Editing a minibinder against Gar1

Our target is the H/ACA RNA-protein complex protein Gar1, from the TACK group.

Target sequence: MGESLTLLGSTLHLSKSNMLIVRGTRKVPKIGDPVYDNKSRTIGIIYDIIGPVSSPYIVIKPSSDLTPHDLRRLKKVYVKSPLKDIRRKRR

Starting binder: SIIIEREGPFKEKDFFYYVFEVTKGKSQYVFYVFVDREGGKRIIYIAAFRRKSPNEEFKLFKKVEVDATGLSEEEISKLVYSVVREIAEKAQ

Predicted starting complex, target first:
Amino acid sequence: MGESLTLLGSTLHLSKSNMLIVRGTRKVPKIGDPVYDNKSRTIGIIYDIIGPVSSPYIVIKPSSDLTPHDLRRLKKVYVKSPLKDIRRKRR
Amino acid sequence: SIIIEREGPFKEKDFFYYVFEVTKGKSQYVFYVFVDREGGKRIIYIAAFRRKSPNEEFKLFKKVEVDATGLSEEEISKLVYSVVREIAEKAQ
């Protein structure tokens, strides 16, 4: 697989409605993309993207199998991105 | 009646944010409000999610951007509360 974990951002807040809020970095995700922890475990999906394009605020809908306790322990979250296939298409 | 509960402000290095939980009848809303600086401006980004009953998932209901350049934190707080209340009141 030509994919690797790319830092999506740092967690800010777990809302009362059980949505995980993340301050994004340079990586711009798509709504519906899976989100991972640092061990490549799926922790949720991108639910919405808010704020400036260059550094967005990201709302994540957590996977139903994670508890609020599990979610509050997440400090950084990740997405997967293809590396080699993107570079080949530039030609 | 409408019940509005505010969390925050939560202050970060370059921005601050609020989370509002709103109840109107059976409907529930969560508003994410980010106050950010962008090119010398101060922009408030608001995303409102709604579910019509506790058995449903929250879905994006509305997004609003407000230019708050030159407003104090206190003025921004009052403005944000007013916008949140208005959105919830007008929702069907």
């Amino acid at each position: 697989m030509g994919e690797s974990l790319t830092l999506l951002g740092s967690t800010l807040h777990l809302s009362k409605s059980n949505m995980l809020i993340v301050r994004g970095t340079r990586k711009v995700p798509k709504i519906g993309d899976p989100v991972y922890d640092n061990k490549s475990r799926t922790i949720g999906i991108i639910y919405d993207i808010i704020g400036p394009v260059s550094s967005p605020y990201i709302v994540i809908k957590p996977s139903s199998d994670l508890t609020p306790h599990d979610l509050r322990r997440l400090k950084k979250v990740y997405v997967k991105s293809p590396l080699k296939d993107i570079r080949r298409k530039r030609r | 009646s409408i019940i509005i509960e505010r969390e925050g402000p939560f202050k970060e290095k370059d921005f601050f944010y609020y989370v509002f939980e709103v109840t109107k009848g059976k409907s529930q809303y969560v508003f994410y409000v980010f106050v950010d600086r962008e090119g010398g401006k101060r922009i408030i980004y608001i995303a409102a999610f709604r579910r019509k009953s506790p058995n449903e998932e929250f879905k994006l209901f509305k997004k609003v951007e407000v230019d708050a350049t030159g407003l104090s934190e206190e003025e921004i707080s009052k403005l944000v509360y007013s916008v949140v209340r208005e959105i919830a009141e007008k929702a069907q």

Every structure and binding outcome we discuss is a computational prediction, not a measurement.

Mutant 1. Swap in E7K+V30Y+F34M and we end up with a far weaker predicted binder. In the starting design, our first incumbent, Glu7 hydrogen-bonds to target His13, Val30 touches target Ser17, and Phe34 lies against target Ile21, Ile50 and Tyr57. We have reversed a charge, added bulk and removed a ring all at once, and the mutant cannot be placed reliably, so we cannot apportion blame.

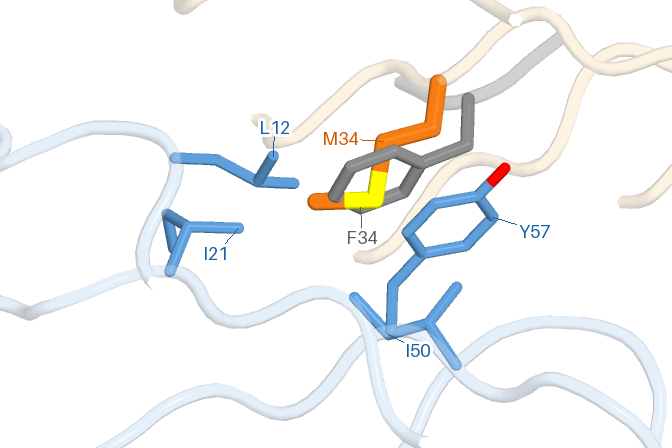
F34M beside target Leu12, Ile21, Ile50 and Tyr57, with the old side chain gray, the new one orange and target residues blue. Dashes in these pictures mark polar contacts in a single prediction; the description keeps to bonds found in a majority of the models.

Mutant 2. Y45L+A47R seems to diminish predicted affinity. Binder Tyr45 covers target Gly51 and Pro52, while little Ala47 meets target Ile50. Leucine may cover less, and arginine may be too large and polar there, but the mutant's position is too uncertain to tell.

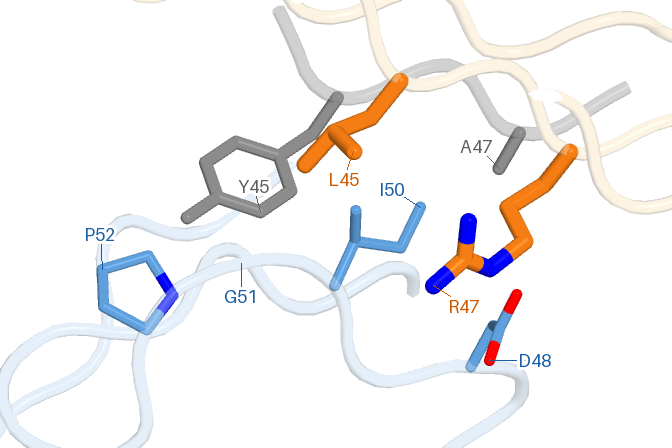
Y45L+A47R near target Asp48, Ile50, Gly51 and Pro52.

Mutant 3. F15L+E21K is expected to leave binding about as is, so the incumbent stays. Binder Leu15 still reaches target Leu12 and Arg23, though no longer Tyr57. Target Lys16 loses its contact with binder position 21 and its salt bridge with binder Glu5, and binder Glu12 leaves target Leu12. These contacts look dispensable here.

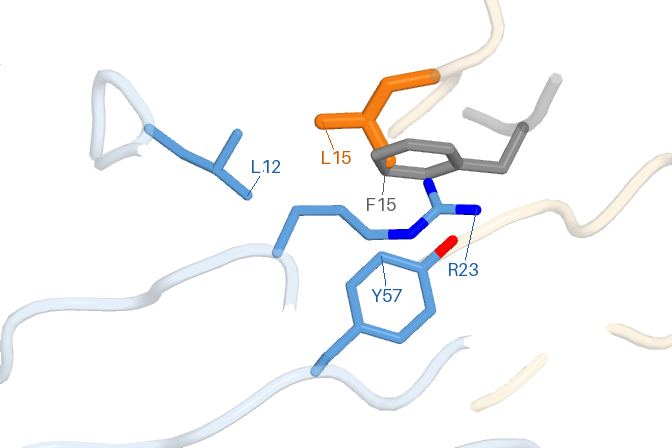
F15L with target Leu12, Arg23 and Tyr57.

Mutant 4. If we edit the binder by E12I, it is predicted to bind less strongly. Glu12, in a binder loop, rests against target Leu12, so you might think a hydrophobic replacement would suit. Yet no dependable bound arrangement emerges, and the contacts do not explain why.

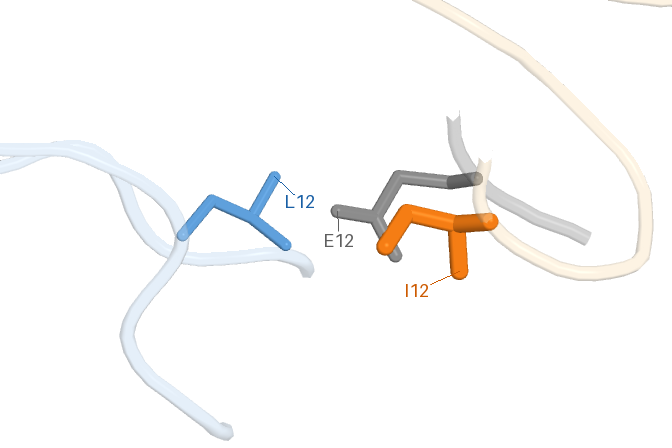
E12I next to target Leu12.

Mutant 5. The E12N+Y45M+F58M variant shows greatly reduced computed binding. Besides changing Glu12, it removes the binder rings that meet target Gly51 and Pro52 (Tyr45) and target Ser17 (Phe58). Flexible methionines may replace flat rings poorly, though we have no trustworthy complex to check.

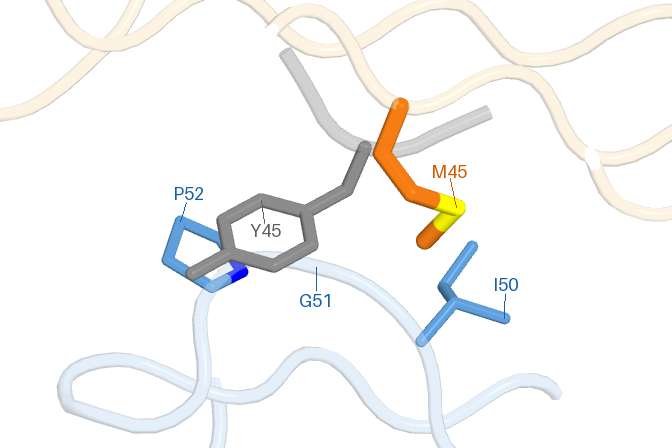
Y45M beside target Ile50, Gly51 and Pro52.

Mutant 6. Swap in Y17T+D36G and the modelled binding ends up weaker. Binder Tyr17 lies against target Leu12 and His13 and hydrogen-bonds to the Leu12 backbone, while binder Asp36 hydrogen-bonds to target Tyr57. The shorter replacements probably cannot reach these partners, although their placement is uncertain.

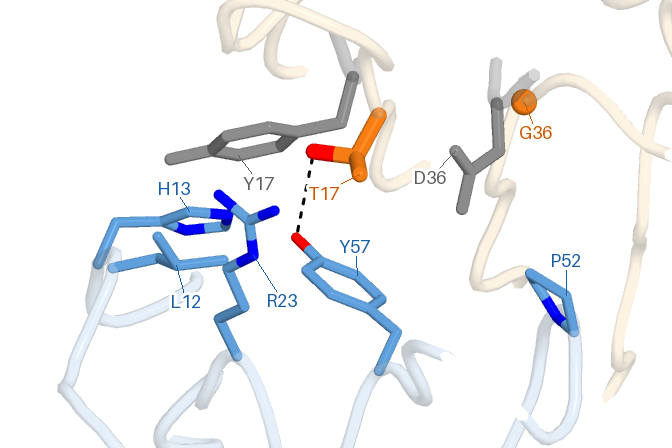
Y17T+D36G with target Leu12, His13, Arg23, Pro52 and Tyr57.

Mutant 7. F49V seems to leave predicted affinity roughly intact, and we keep the incumbent. On the binder's fourth strand, Phe49 touches target Tyr47, Asp48 and Val59, whereas valine retains only Tyr47. A large ring is apparently optional here.

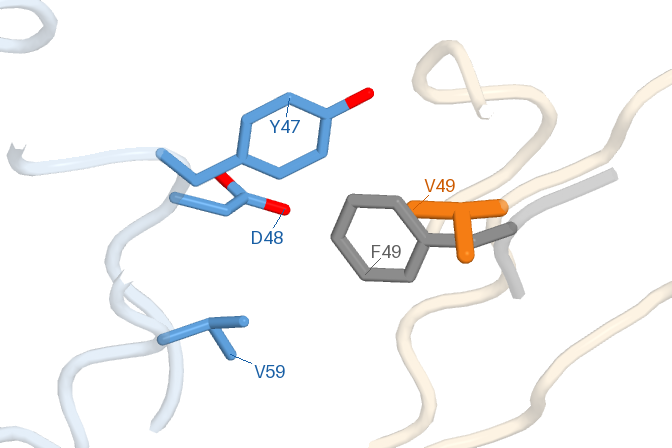
F49V near target Tyr47, Asp48 and Val59.

Mutant 8. V30D is expected to improve binding greatly, and it becomes the incumbent. On the binder's third strand, Val30 merely touches target Ser17, but aspartate hydrogen-bonds to it. This edit comes alone, so the credit is clear, and the likely reason is that the serine gains a polar partner.

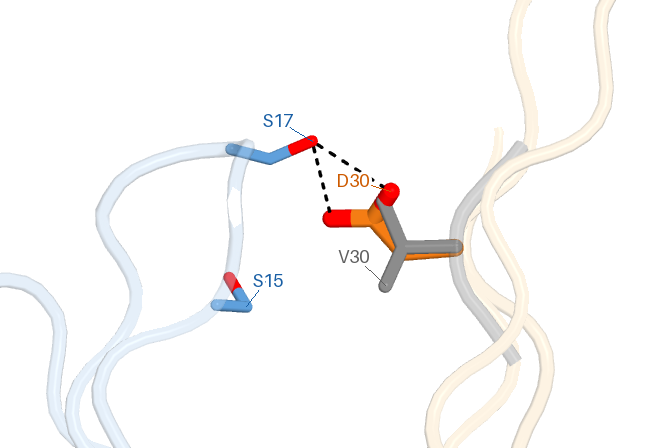
V30D beside target Ser15 and Ser17.

Mutant 9. If we edit this binder by V19I+Y32F, it is predicted to bind more strongly, and both edits carry forward. Binder Ile19 settles against target His13, which valine only grazes. Binder Tyr32 hydrogen-bonds to target Ser15 and Ser17 in the starting design, but no longer once Asp30 is present, so its hydroxyl may be spare. Phe32 keeps target Met19, Ile21 and Val59 and adds Ser15, to which binder Asp30 now also hydrogen-bonds. Either edit could be responsible.

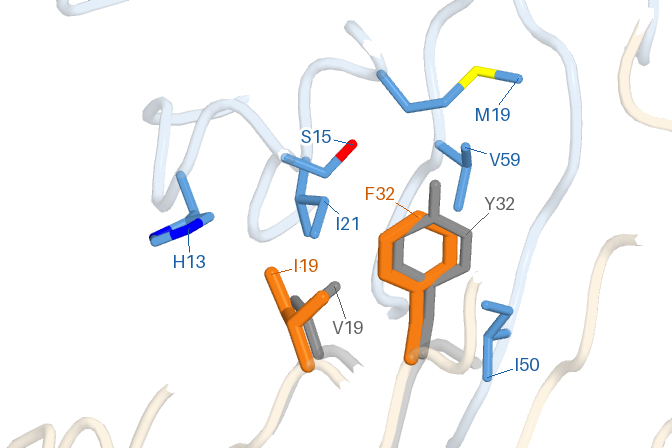
V19I+Y32F among target His13, Ser15, Met19, Ile21, Ile50 and Val59.

Mutant 10. The F10H+A47G variant shows reduced predicted binding. Binder His10 still meets target His13, but Gly47 scarcely reaches target Ile50, and binder Asp30 loses its hydrogen bond to target Ser15. This pair alone cannot tell us which edit costs us.

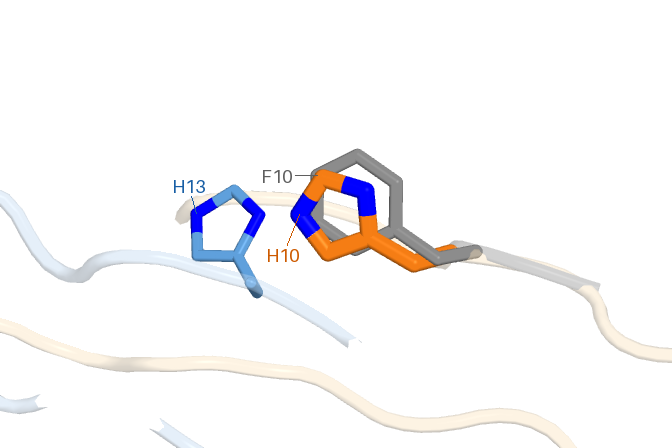
F10H next to target His13.

Mutant 11. Swap in A47G alone and we end up with a weaker predicted binder. Without its methyl group, binder position 47 all but loses target Ile50. Glycine may also loosen the strand.

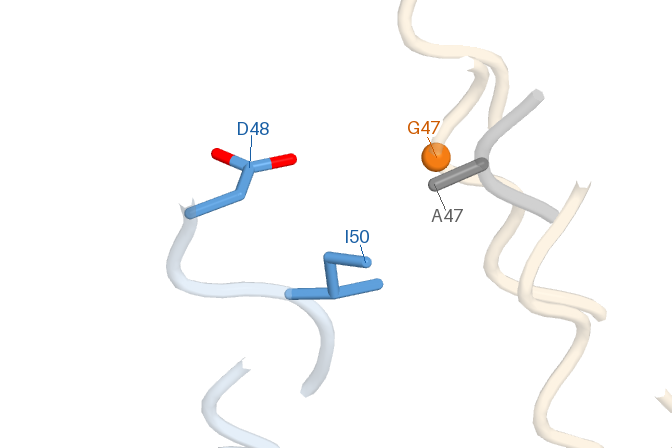
A47G beside target Asp48 and Ile50.

Mutant 12. F10H alone seems to diminish computed affinity. Binder Phe10 rests against target His13, while this time histidine only brushes it. The larger, less polar ring probably makes the better cover. So each edit in mutant 10 is unfavorable by itself.

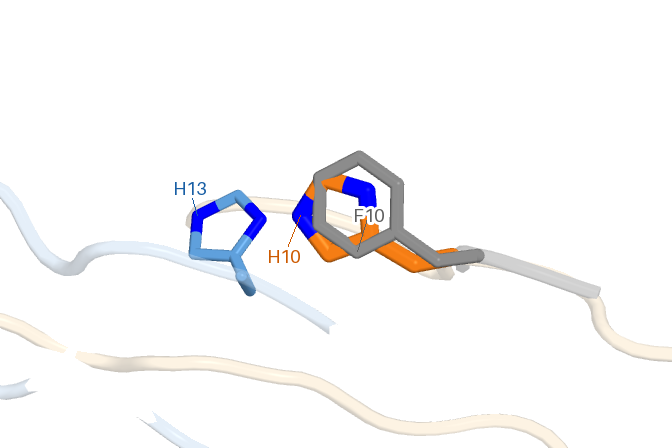
F10H with target His13.

Mutant 13. I19W+F32Y is expected to weaken binding sharply. Binder Trp19, despite its size, makes less contact with target His13 than isoleucine does. Binder Tyr32 gains a hydrogen bond to target Ser15 but loses target Met19 and Val59, and binder Phe49 also loses Val59. Perhaps the added bulk disturbs the hydrophobic fit, though we cannot separate the edits.

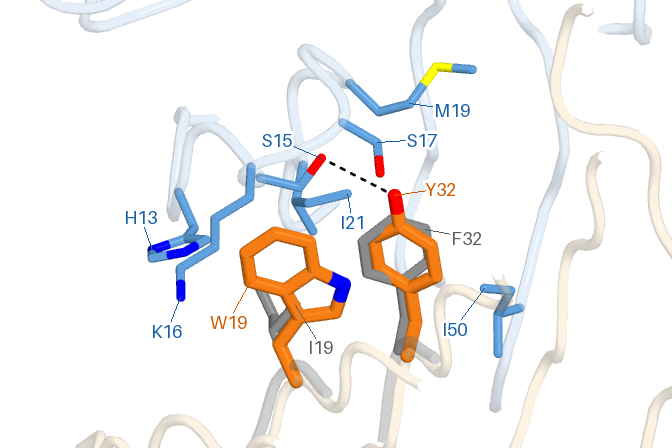
I19W+F32Y among target His13, Ser15, Lys16, Ser17, Met19, Ile21 and Ile50.

Mutant 14. If we edit the binder by A47G+L60P, it is predicted to bind more strongly, giving a new incumbent. Since A47G alone hurts this same background, the gain points to Pro60, at least alongside Gly47. The contacts do not explain it: binder Gly47 hardly reaches target Ile50, and Pro60 only skims target Tyr47 and Asp48, much as leucine skims Asp48. Meanwhile, target His13 switches its hydrogen bond from binder Glu7 to Tyr17, and binder Asp30 lets go of target Ser15.

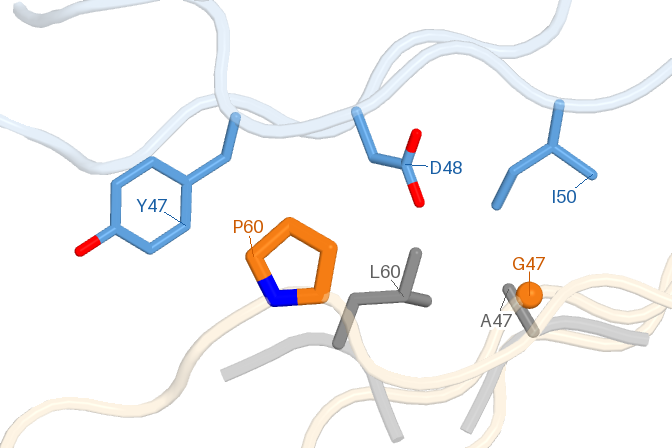
A47G+L60P near target Tyr47, Asp48 and Ile50.

Mutant 15. The F32V+I46V variant shows greatly reduced modelled binding. Binder Phe32 spans target Ser15, Met19, Ile21 and Val59, whereas valine reaches just Ile21 and Ile50. Binder position 46 loses only a glancing touch on target Ile50, so the missing ring is the likelier cause, though it is not isolated.

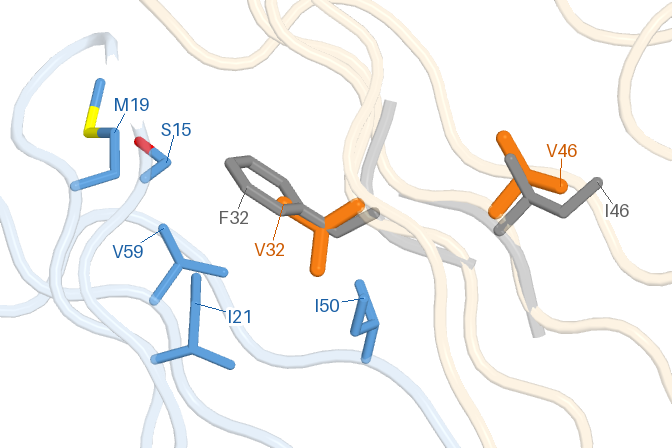
F32V+I46V with target Ser15, Met19, Ile21, Ile50 and Val59.

Mutant 16. Swap in F34L+D36W+E38F and predicted binding ends up far weaker. Binder Leu34 keeps target Ile50 and Tyr57 but loses Ile21. Binder Trp36 lies against target Pro52, Ser55 and Tyr57, without aspartate's hydrogen bond, and binder Phe38 finds no lasting partner. Extra rings toward the edge may not repay lost packing in the middle.

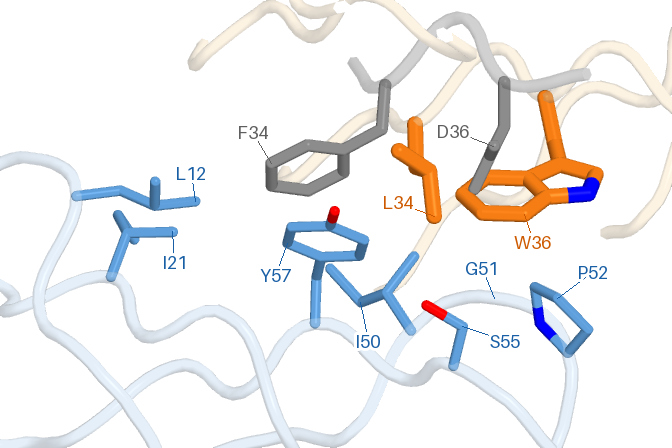
F34L+D36W among target Leu12, Ile21, Ile50, Gly51, Pro52, Ser55 and Tyr57.

Mutant 17. I3T+D36R+F49L seems to enhance predicted affinity, and all three edits are kept. Binder Arg36 trades the hydrogen bond to target Tyr57 for one to the target's Ser55 backbone, and lies along Pro52 and Tyr57 despite the like charge of target Arg23 nearby. Binder Leu49 keeps target Met19, Tyr47 and Asp48 but loses Val59, while binder position 3 has no consistent contact before or after. Elsewhere, binder Glu7 gains hydrogen bonds to target His13 and the Lys16 backbone, and binder Glu57 loses its salt bridge to target Lys61. Arginine's reach is a plausible explanation, but the edits come together.

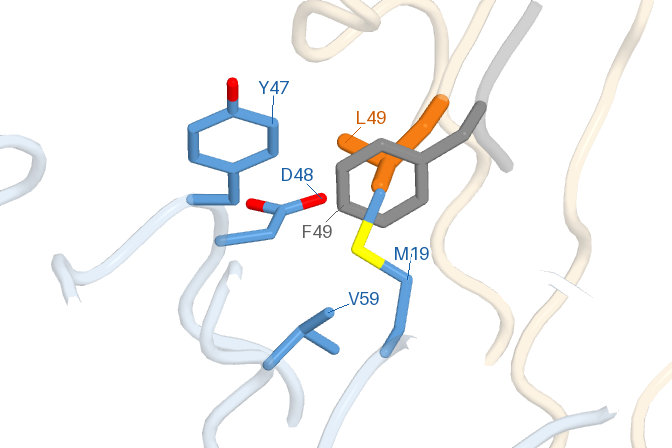
F49L beside target Met19, Tyr47, Asp48 and Val59.

That mutant is our best design overall. It carries I3T+V19I+V30D+Y32F+D36R+A47G+F49L+L60P and is predicted to bind far better than the start, with a confidently modelled interface.

Final binder: SITIEREGPFKEKDFFYYIFEVTKGKSQYDFFVFVRREGGKRIIYIGALRRKSPNEEFKPFKKVEVDATGLSEEEISKLVYSVVREIAEKAQ

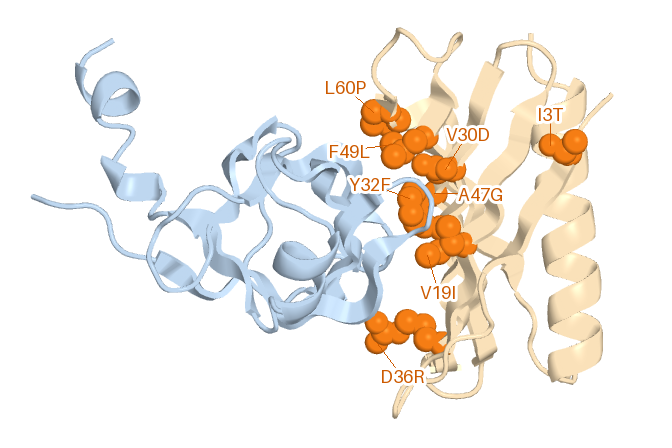
The whole final complex, with the target pale blue, the binder pale orange and side chains that differ from the start as orange spheres.

So what does Gar1 want from a binder? The predictions favor a hydrophobic center, with binder Phe32 and Phe34 covering target Met19, Ile21, Ile50, Tyr57 and Val59. Beside it they favor a hydrogen-bonding partner for target Ser17, and binder Asp30 is our clearest single gain. Around target Leu12 and His13, they favor the binder's aromatic Phe10 and Tyr17, a medium-sized Ile19, and the polar Glu7 and Glu12.

From combined edits, we have softer support for binder Tyr45 over target Gly51 and Pro52, binder Arg36 reaching target Ser55, and binder Pro60 alongside Gly47. Binder positions 15 and 49 tolerate smaller hydrophobic side chains.

As for what to avoid in the binder, the predictions disfavor histidine at 10, isoleucine at 12, and glycine at 47 without Pro60. They also disfavor combinations that strip the rings from 17, 32, 34 or 45, or that put very bulky side chains at 19, 30 or 47.